The target was a DUF1934 domain-containing protein.

Target sequence: MTEERKKVWLSISGTVKNQEEKDTLEFLTEGALYKEANQSCVTYEESEVSGMEGTITTVCVNAQKVSVIRLGTTNSIMEFERGKRNLTWYSTPYGDVTMGILTKDVFVNYNDEKEPTKVSIDYNIEIEGVTNSQNVLNIKITQ

Starting nanobody, numbered sequentially rather than by an antibody scheme: QVQLQESGGGLVQPGGSLRLSCAASGTTVSRSDMGWYRQAPGKERELVASINRFRMRFYAESVEGRFTISRDNVKNTLYLQMNSLKPEDTAMYYCRDERTGSWGQGTQVTVSS

Predicted starting complex, target first:
């Protein structure tokens, strides 16, 4: 398992929409692009803008499937495939609740070297089976 | 570095209302797990209300239906609306950024005849 890492620039945009508000955050950061097994991954440090400073985020893509792994001050694994619902337990001060991630759509753009250049994910977060928020994550990857 | 500053405390009669504010810097309130805690004399600091990055809101049983946690993205400020206040709500109130464990300085709420 040999990793060859390329320095990349990332434009990360996240939109959250619910009945009360719409919030869009965007930041630019340096990251590393590499291949691992049969997928391509990009890793970067989160900033205070995202509320996850101290977290390292890794986004891995294979065809039109995306995994987002967060480790550090925030820990999570989110998996995205168009039309798929993934369920997990989410801990709260008053016990665990069921959290669902419903992927509405996923689009990954690749260059001629089959490296990702854009990742777009449209998904809903569901709490106890009820839609909590609509979310869009966009990542542009520039070498 | 996260910095939190509470305000809006004071003296109020039973049944009255107050709104506490927590102005934040070094974090984005709308994307953070945030909480309001209180500490009455001789008691341990207790969680009163929280809101996480998914906008899930949680309340201690003793305040549910009377207190409402909210936030303002533009002002980067967390709020606690306290209605139908009772003498047992008397305490120093603190906001907290749960990710970093950072606390504000506190604001005193006193409910007395």
């Amino acid at each position: 398992m040999t990793e060859e890492r390329k320095k990349v620039w990332l434009s990360i945009s996240g939109t959250v929409k619910n009945q009360e508000e719409k919030d869009t955050l965007e930041f630019l950061t340096e990251g590393a692009l590499y291949k691992e097994a049969n997928q391509s991954c990009v890793t970067y440090e989160e900033s205070e803008v995202s509320g996850m400073e101290g977290t390292i985020t890794t986004v891995c893509v294979n065809a039109q499937k995306v995994s987002v792994i967060r480790l550090g001050t925030t820990n999570s694994i989110m998996e995205f495939e168009r039309g798929k619902r993934n369920l997990t337990w989410y801990s709260t001060p008053y016990g665990d609740v069921t959290m669902g991630i419903l992927t509405k759509d996923v689009f990954v753009n690749y260059n001629d070297e089959k490296e990702p250049t854009k990742v777009s994910i449209d998904y809903n977060i569901e709490i106890e089976g009820v839609t909590n928020s609509q979310n869009v994550l966009n990542i542009k990857i520039t070498q | 570095q996260v910095q939190l500053q509470e305000s809006g405390g004071g003296l109020v009669q039973p049944g009255g209302s107050l709104r506490l504010s927590c102005a934040a810097s070094g974090t984005t309130v709308s994307r953070s797990d945030m909480g309001w805690y209180r500490q009455a004399p001789g008691k341990e600091r207790e969680l009163v209300a929280s809101i996480n990055r998914f906008r899930m809101r949680f309340y201690a049983e003793s305040v549910e239906g009377r207190f409402t946690i909210s936030r303002d993205n533009v002002k980067n400020t967390l709020y606690l609306q306290m209605n139908s206040l009772k003498p047992e709500d008397t305490a120093m109130y603190y906001c907290r950024d749960e990710r970093t464990g950072s606390w504000g300085q506190g604001t005193q709420v006193t409910v007395s005849s």

All structures were predicted, and each effect on binding came from comparing computed interfaces, not from measurement.

## Trial 1

The G26→R/R31→K/F58→L variant was built from the starting design, the initial template. Binder G26 had grazed target E48 and E53, R31 had formed a salt bridge with target D23, and F58 had rested on target T92, P93 and Y94. The variant was predicted to be a far weaker binder and was dropped. It could not be placed reliably, possibly because lysine and leucine replaced the arginine's hydrogen bonding and the aromatic surface poorly.

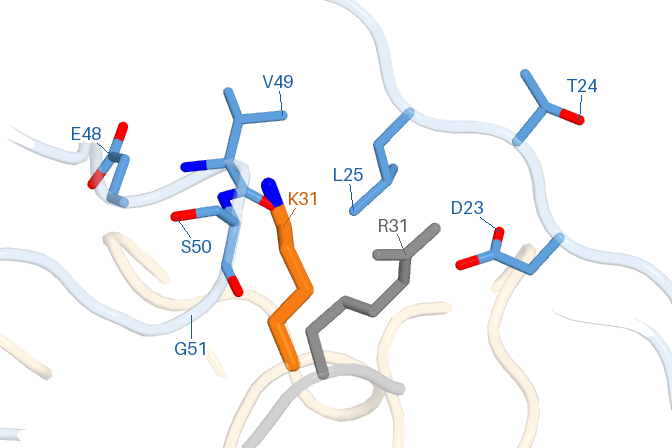
R31→K, overlaid on the template's pose near target D23, L25 and S50, with the old side chain gray, the new one orange and target residues blue. Only one of the repeated predictions is pictured each time, with dashes for its possible hydrogen bonds; a bond that most other predictions lack is treated as absent in the text.

## Trial 2

N52→I/M56→Y altered CDR2, where N52 had brushed target Y90 and M56 had lain against target V97 and I127. The predicted effect on binding was unfavorable, and the template was retained. No dependable complex emerged. A rigid tyrosine may have fitted this hydrophobic patch less readily than flexible methionine, although neither mutation was tested alone.

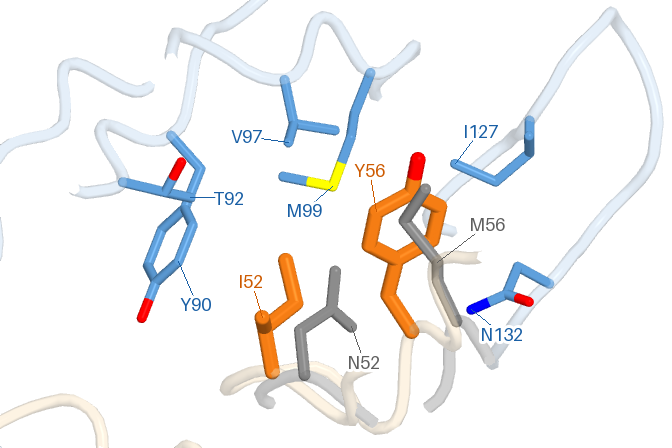
N52→I/M56→Y beside target Y90, V97, M99 and I127.

## Trial 3

S30→K/R31→M/R55→K replaced three partners of target carboxylates: binder S30 and R31 had engaged target D23, and R55 had paired with target E20 and E21. Modelled binding was judged worse, so the template stood. The binding mode was uncertain, but methionine could not have maintained the salt bridge to D23, which may have contributed.

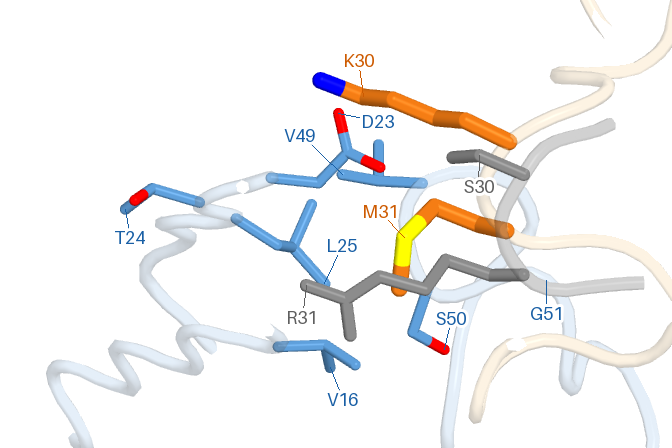
S30→K/R31→M near target D23, L25 and S50.

## Trial 4

Before S30→N/Y59→P, binder S30 had hydrogen-bonded to target D23, and Y59 had scarcely reached target Y94. Predicted binding was roughly preserved, and the template was unchanged. Both new residues reproduced the old contacts, which probably explains the tolerance, while hydrogen bonds elsewhere were both gained and lost.

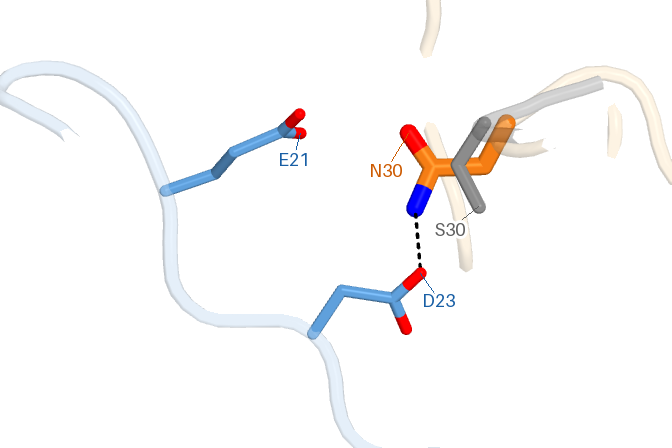
S30→N with target E21 and D23.

## Trial 5

The S50→V/R53→F variant changed two peripheral binder residues: S50 had lightly touched target P93, and R53 target M52 and T74. It was predicted to be the weaker binder and was set aside. Binder V50 made no consistent contact, and F53 only skimmed target M52. Neighboring residues gained interactions, so the contacts did not explain the decline.

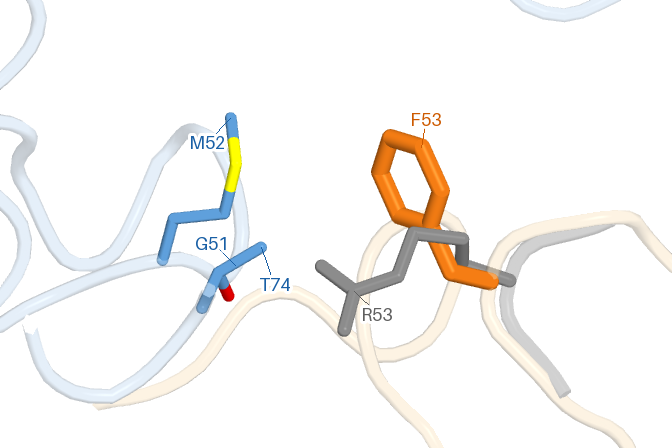
R53→F near target G51, M52 and T74.

## Trial 6

S32→D/D33→Y affected CDR1 residues in marginal contact with target G51 and Y90, respectively. The computed effect on binding was strongly unfavorable, and neither mutation was kept. Without a reliable structure the cause remained unclear, though the relocated negative charge or the added bulk may have been hard to accommodate.

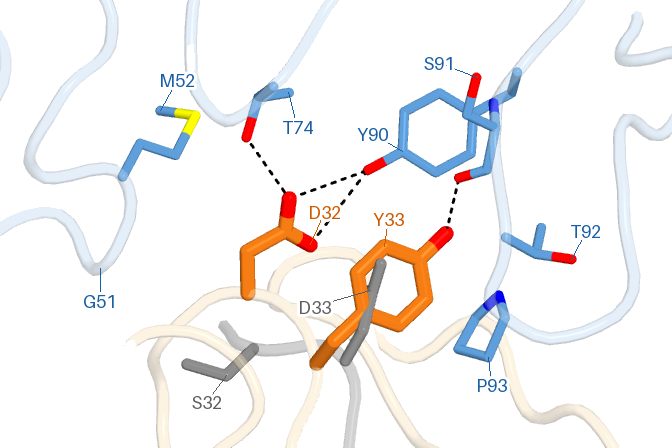
S32→D/D33→Y beside target G51, M52 and Y90.

## Trial 7

R55→L/R57→K/R99→N removed three binder arginines. R55 had formed salt bridges with target E20 and E21, R57 had paired with target E20, and R99 had hydrogen-bonded to the target backbone at G51 and E53. Predicted binding was judged better, and the variant became the template.

Binder L55 lay against target V16, K17, N18 and E21, K57 kept the salt bridge, and N99 hydrogen-bonded to target T74. Binder F54 lost some packing but added a backbone hydrogen bond to target S133. Nonpolar contact may have suited position 55 better than exposed ion pairs, although the mutations were not separated.

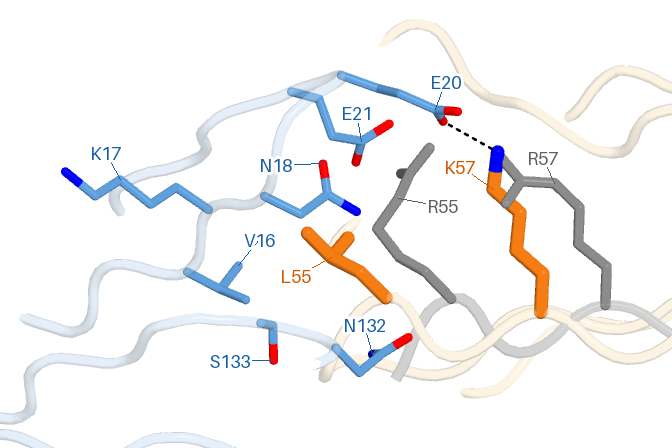
R55→L/R57→K with target V16, K17, N18, E20 and E21.

## Trial 8

T27→E/L55→G replaced binder T27, which had grazed target E48 and G51, and L55, which had covered target V16 to N18 and E21. Predicted binding was severely impaired, and the template was retained. Binder G55 hardly reached the target, and hydrogen bonds from binder T28 and F54 disappeared. Lost leucine packing was a plausible cause, as was repulsion between binder E27 and target E48.

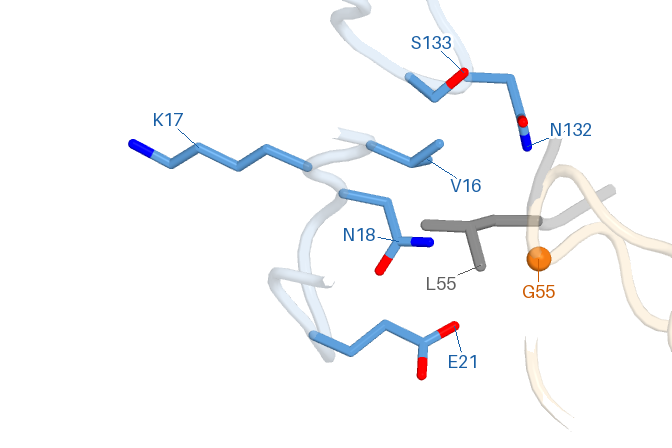
L55→G beside target V16, K17, N18 and E21.

## Trial 9

The N52→S/F58→Y variant was built from a template in which binder N52 hydrogen-bonded to target Y90 and F58 contacted target T92 and Y94. It was predicted to be the stronger binder and was carried forward. Binder Y58 stayed against target Y94. Although S52 barely reached target Y90, binder D33 and R53 now hydrogen-bonded to that tyrosine. This rearrangement may have outweighed the loss of other contacts with Y94, but neither mutation could be credited alone.

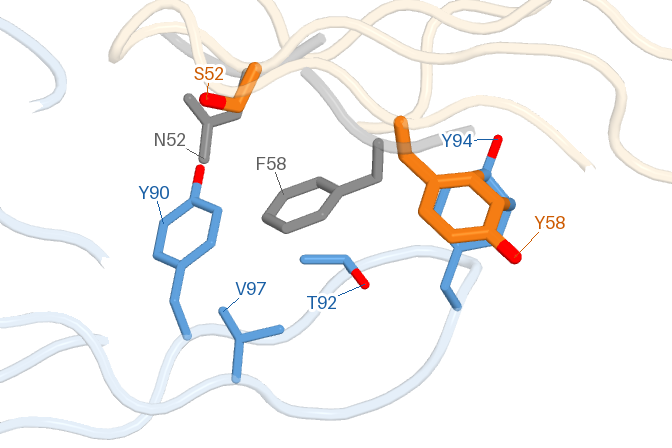
N52→S/F58→Y near target Y90, T92 and Y94.

## Trial 10

T28→I/S52→N/R53→E combined two new mutations with a reversion. Binder T28 had hydrogen-bonded to the target backbone at E48 and V49, S52 had brushed target Y90, and R53 had contacted target M52 and Y90. The predicted effect on binding was favorable, making this variant the template.

Binder I28 settled against target L25, V49, S50 and G51, N52 regained its hydrogen bond to target Y90, and E53 formed a salt bridge with target R70. Binder R31 switched its salt bridge from target D23 to E46. The gain may have reflected both hydrophobic burial and better charge pairing.

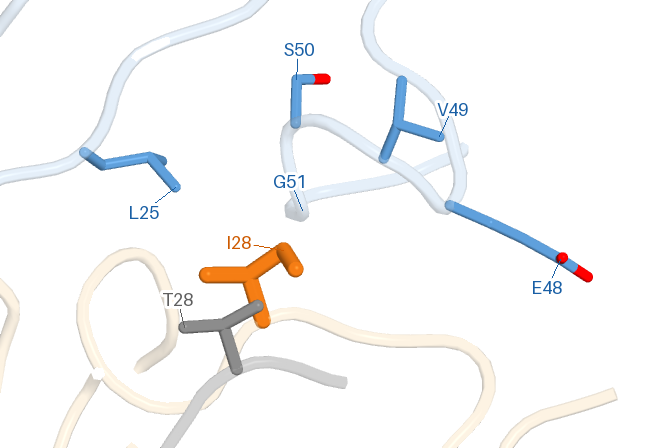
T28→I with target L25, E48, V49, S50 and G51.

## Trial 11

L55→F/N99→R enlarged binder L55, which had lain along target V16 to N18 and E21, and N99, which had hydrogen-bonded to target T74. Modelled binding was judged far worse, and the variant was discarded. Binder F55 reached the same residues as leucine, but R99 lost the hydrogen bond, and R31 lost its salt bridge to target E46. The larger side chains may have shifted the binder's seating.

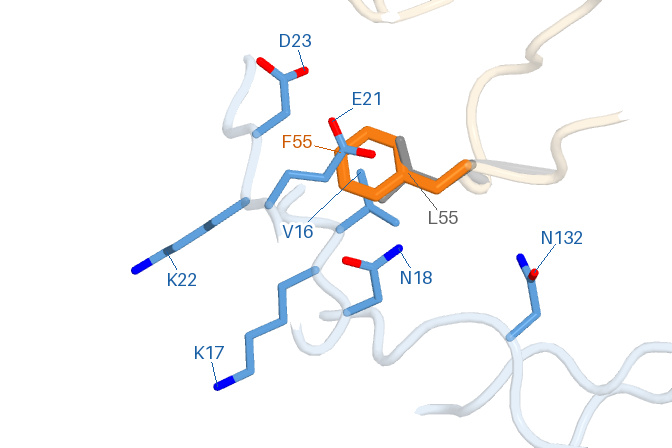
L55→F beside target V16, K17, N18 and E21.

## Trial 12

Before I28→V/F54→R/N99→L, binder I28 had covered target L25 and V49 to G51, F54 had nestled among target M78, M99, Y123 and I125, and N99 had hydrogen-bonded to target T74. Predicted binding was greatly impaired, leaving the template in place. No trustworthy pose was obtained. A charge in the hydrophobic site of F54 was probably costly, and leucine's side chain could not hydrogen-bond to T74.

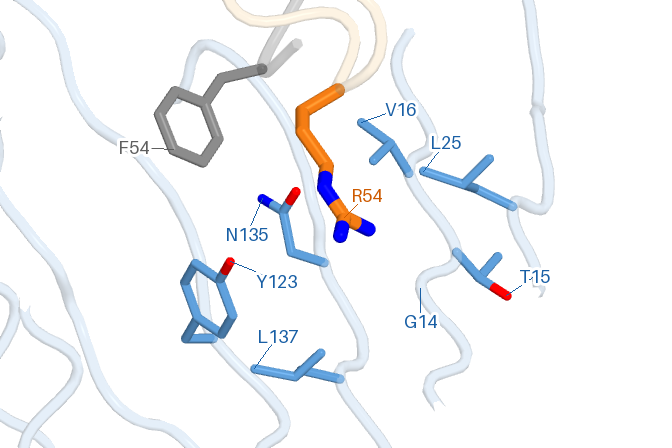
F54→R near target V16, L25, Y123 and N135.

## Trial 13

The E53→D/F54→L/N99→L variant altered the binder's salt bridge to target R70, its aromatic contact around target M99 and I125, and its hydrogen bond to target T74. It was predicted to be a much weaker binder and was not adopted. Its placement was unresolved. The shorter residues at 53 and 54 may have fallen short of their partners, but N99→L, shared with the previous trial, could have contributed to both declines.

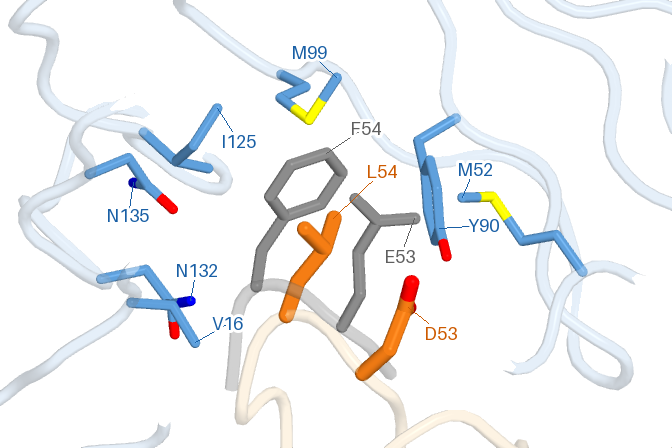
E53→D/F54→L with target M52, Y90, M99 and I125.

## Trial 14

R31→T/M56→S shortened two binder side chains. R31 had paired with target E46 and leaned on L25 and F27, while M56 had contacted target Y90, M99, I125 and I127. The computed effect on binding was highly unfavorable, and the template stood. Binder T31 kept only a hydrogen bond to the backbone of target S50, and S56 made one to target N132. These bonds apparently could not offset the lost packing and salt bridge.

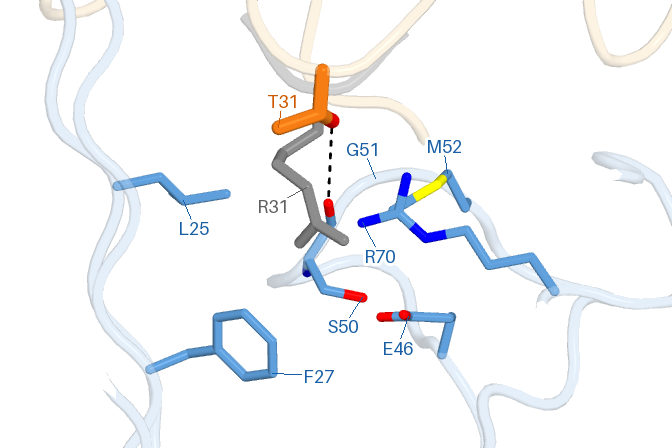
R31→T beside target L25, F27, E46 and S50.

## Trial 15

I28→Y/S32→V/M56→W added bulk where binder I28 had met target L25 and V49 to G51, S32 had grazed target M52, and M56 had occupied the patch around target M99. Predicted binding was judged worse, so the mutations were dropped. Binder Y28 lost target V49, and V32 remained peripheral. W56 left target Y90, M99 and I125 for T92, Y94, V97 and N132, suggesting that it was too large for the methionine's site.

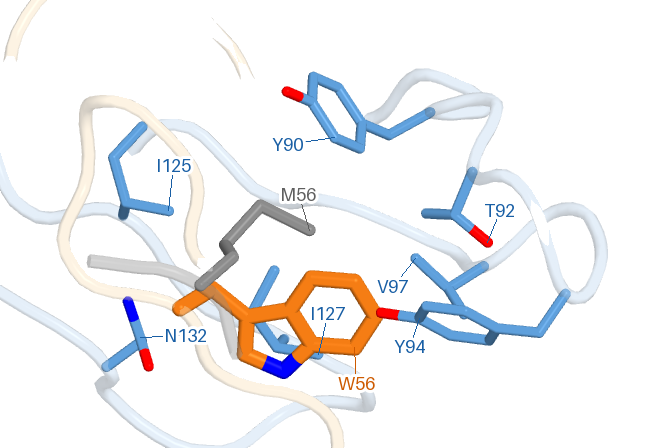
M56→W near target Y90, T92, Y94, V97 and I127.

## Trial 16

E53→G/L55→D replaced the binder's partner for target R70 and the leucine lying on target V16 to N18 and E21. Modelled binding was severely impaired, and the template was kept. No convincing arrangement was found. Glycine could not form the salt bridge, and aspartate would have brought negative charge near target E21, so either may have been responsible.

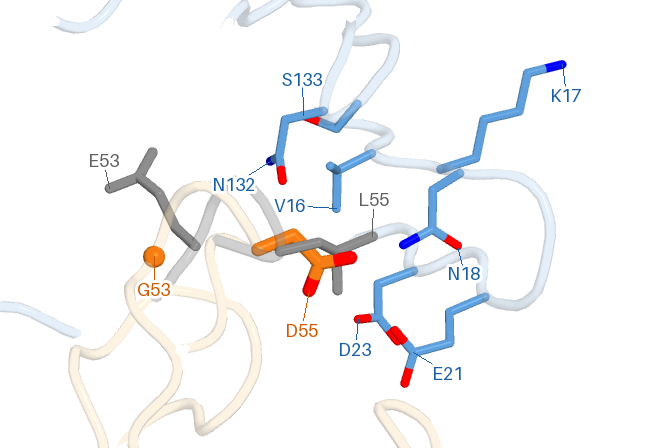
E53→G/L55→D, overlaid on the template's pose near target V16, K17, N18 and E21.

## Trial 17

The S30→N/L55→S variant changed binder S30, which had rested on target D23, and L55, which had covered target V16 and its neighbors. It was predicted to be a far weaker binder and was discarded. Its contacts could not be assigned with confidence. Because S30→N had been tolerated in trial 4, albeit on another template, loss of the leucine was the likelier cause.

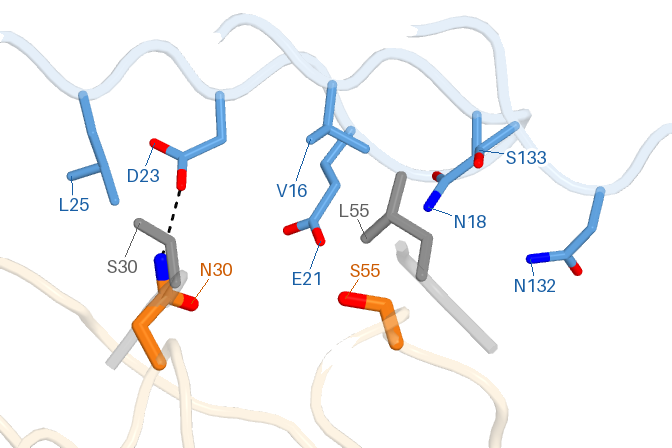
S30→N/L55→S with target V16, N18, E21 and D23.

## Trial 18

Before S30→D/S32→N/M56→G, binder S30 had touched target D23, S32 had skimmed target M52, and M56 had sat against target Y90, M99, I125 and I127. The predicted effect on binding was strongly unfavorable, and the template was retained. The complex could not be modelled reliably. An emptied hydrophobic site and repulsion between binder D30 and target D23 were both plausible causes.

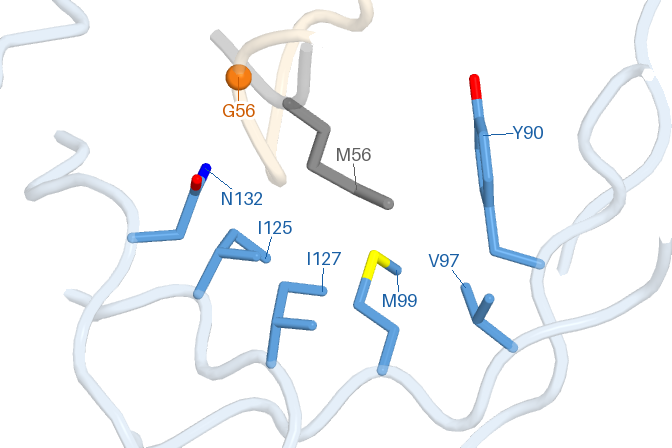
M56→G, overlaid on the template's pose beside target Y90, M99, I125 and I127.

## Final design

The best design came from trial 10 and was predicted to bind far better than the start, with a confidently modelled interface. It carried T28→I/R53→E/R55→L/R57→K/F58→Y/R99→N.

Final sequence: QVQLQESGGGLVQPGGSLRLSCAASGTIVSRSDMGWYRQAPGKERELVASINEFLMKYYAESVEGRFTISRDNVKNTLYLQMNSLKPEDTAMYYCRDENTGSWGQGTQVTVSS

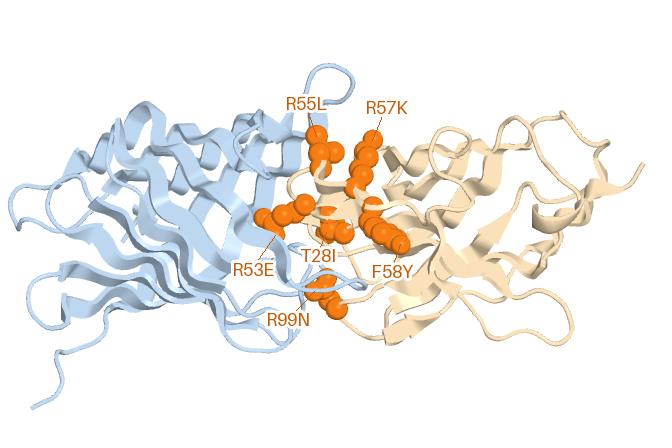
The final complex, with the target pale blue, the binder pale orange and side chains that differ from the start as orange spheres.

The predictions favored a hydrophobic center in CDR2: aromatic F54 among target M78, M99, Y123 and I125, aliphatic L55 along target V16 to N18, and flexible M56 against target Y90, M99, I125 and I127. In CDR1, I28 added a medium-sized nonpolar contact at target L25 and V49.

Around this center they favored matched polar partners. Binder R31, E53 and K57 paired with target E46, R70 and E21, respectively. Binder D33 and N52 hydrogen-bonded to target Y90, and N99 to target T74, while Y58 offered an aromatic ring to target Y94.

Because mutations were always combined, preferences at single positions remained inferences. The predictions argued against small or polar residues at binder positions 55 and 56, bulky aromatics at 28, 55 and 56, replacement of R31, F54 or N99, and new acidic side chains beside target E21, D23 or E48.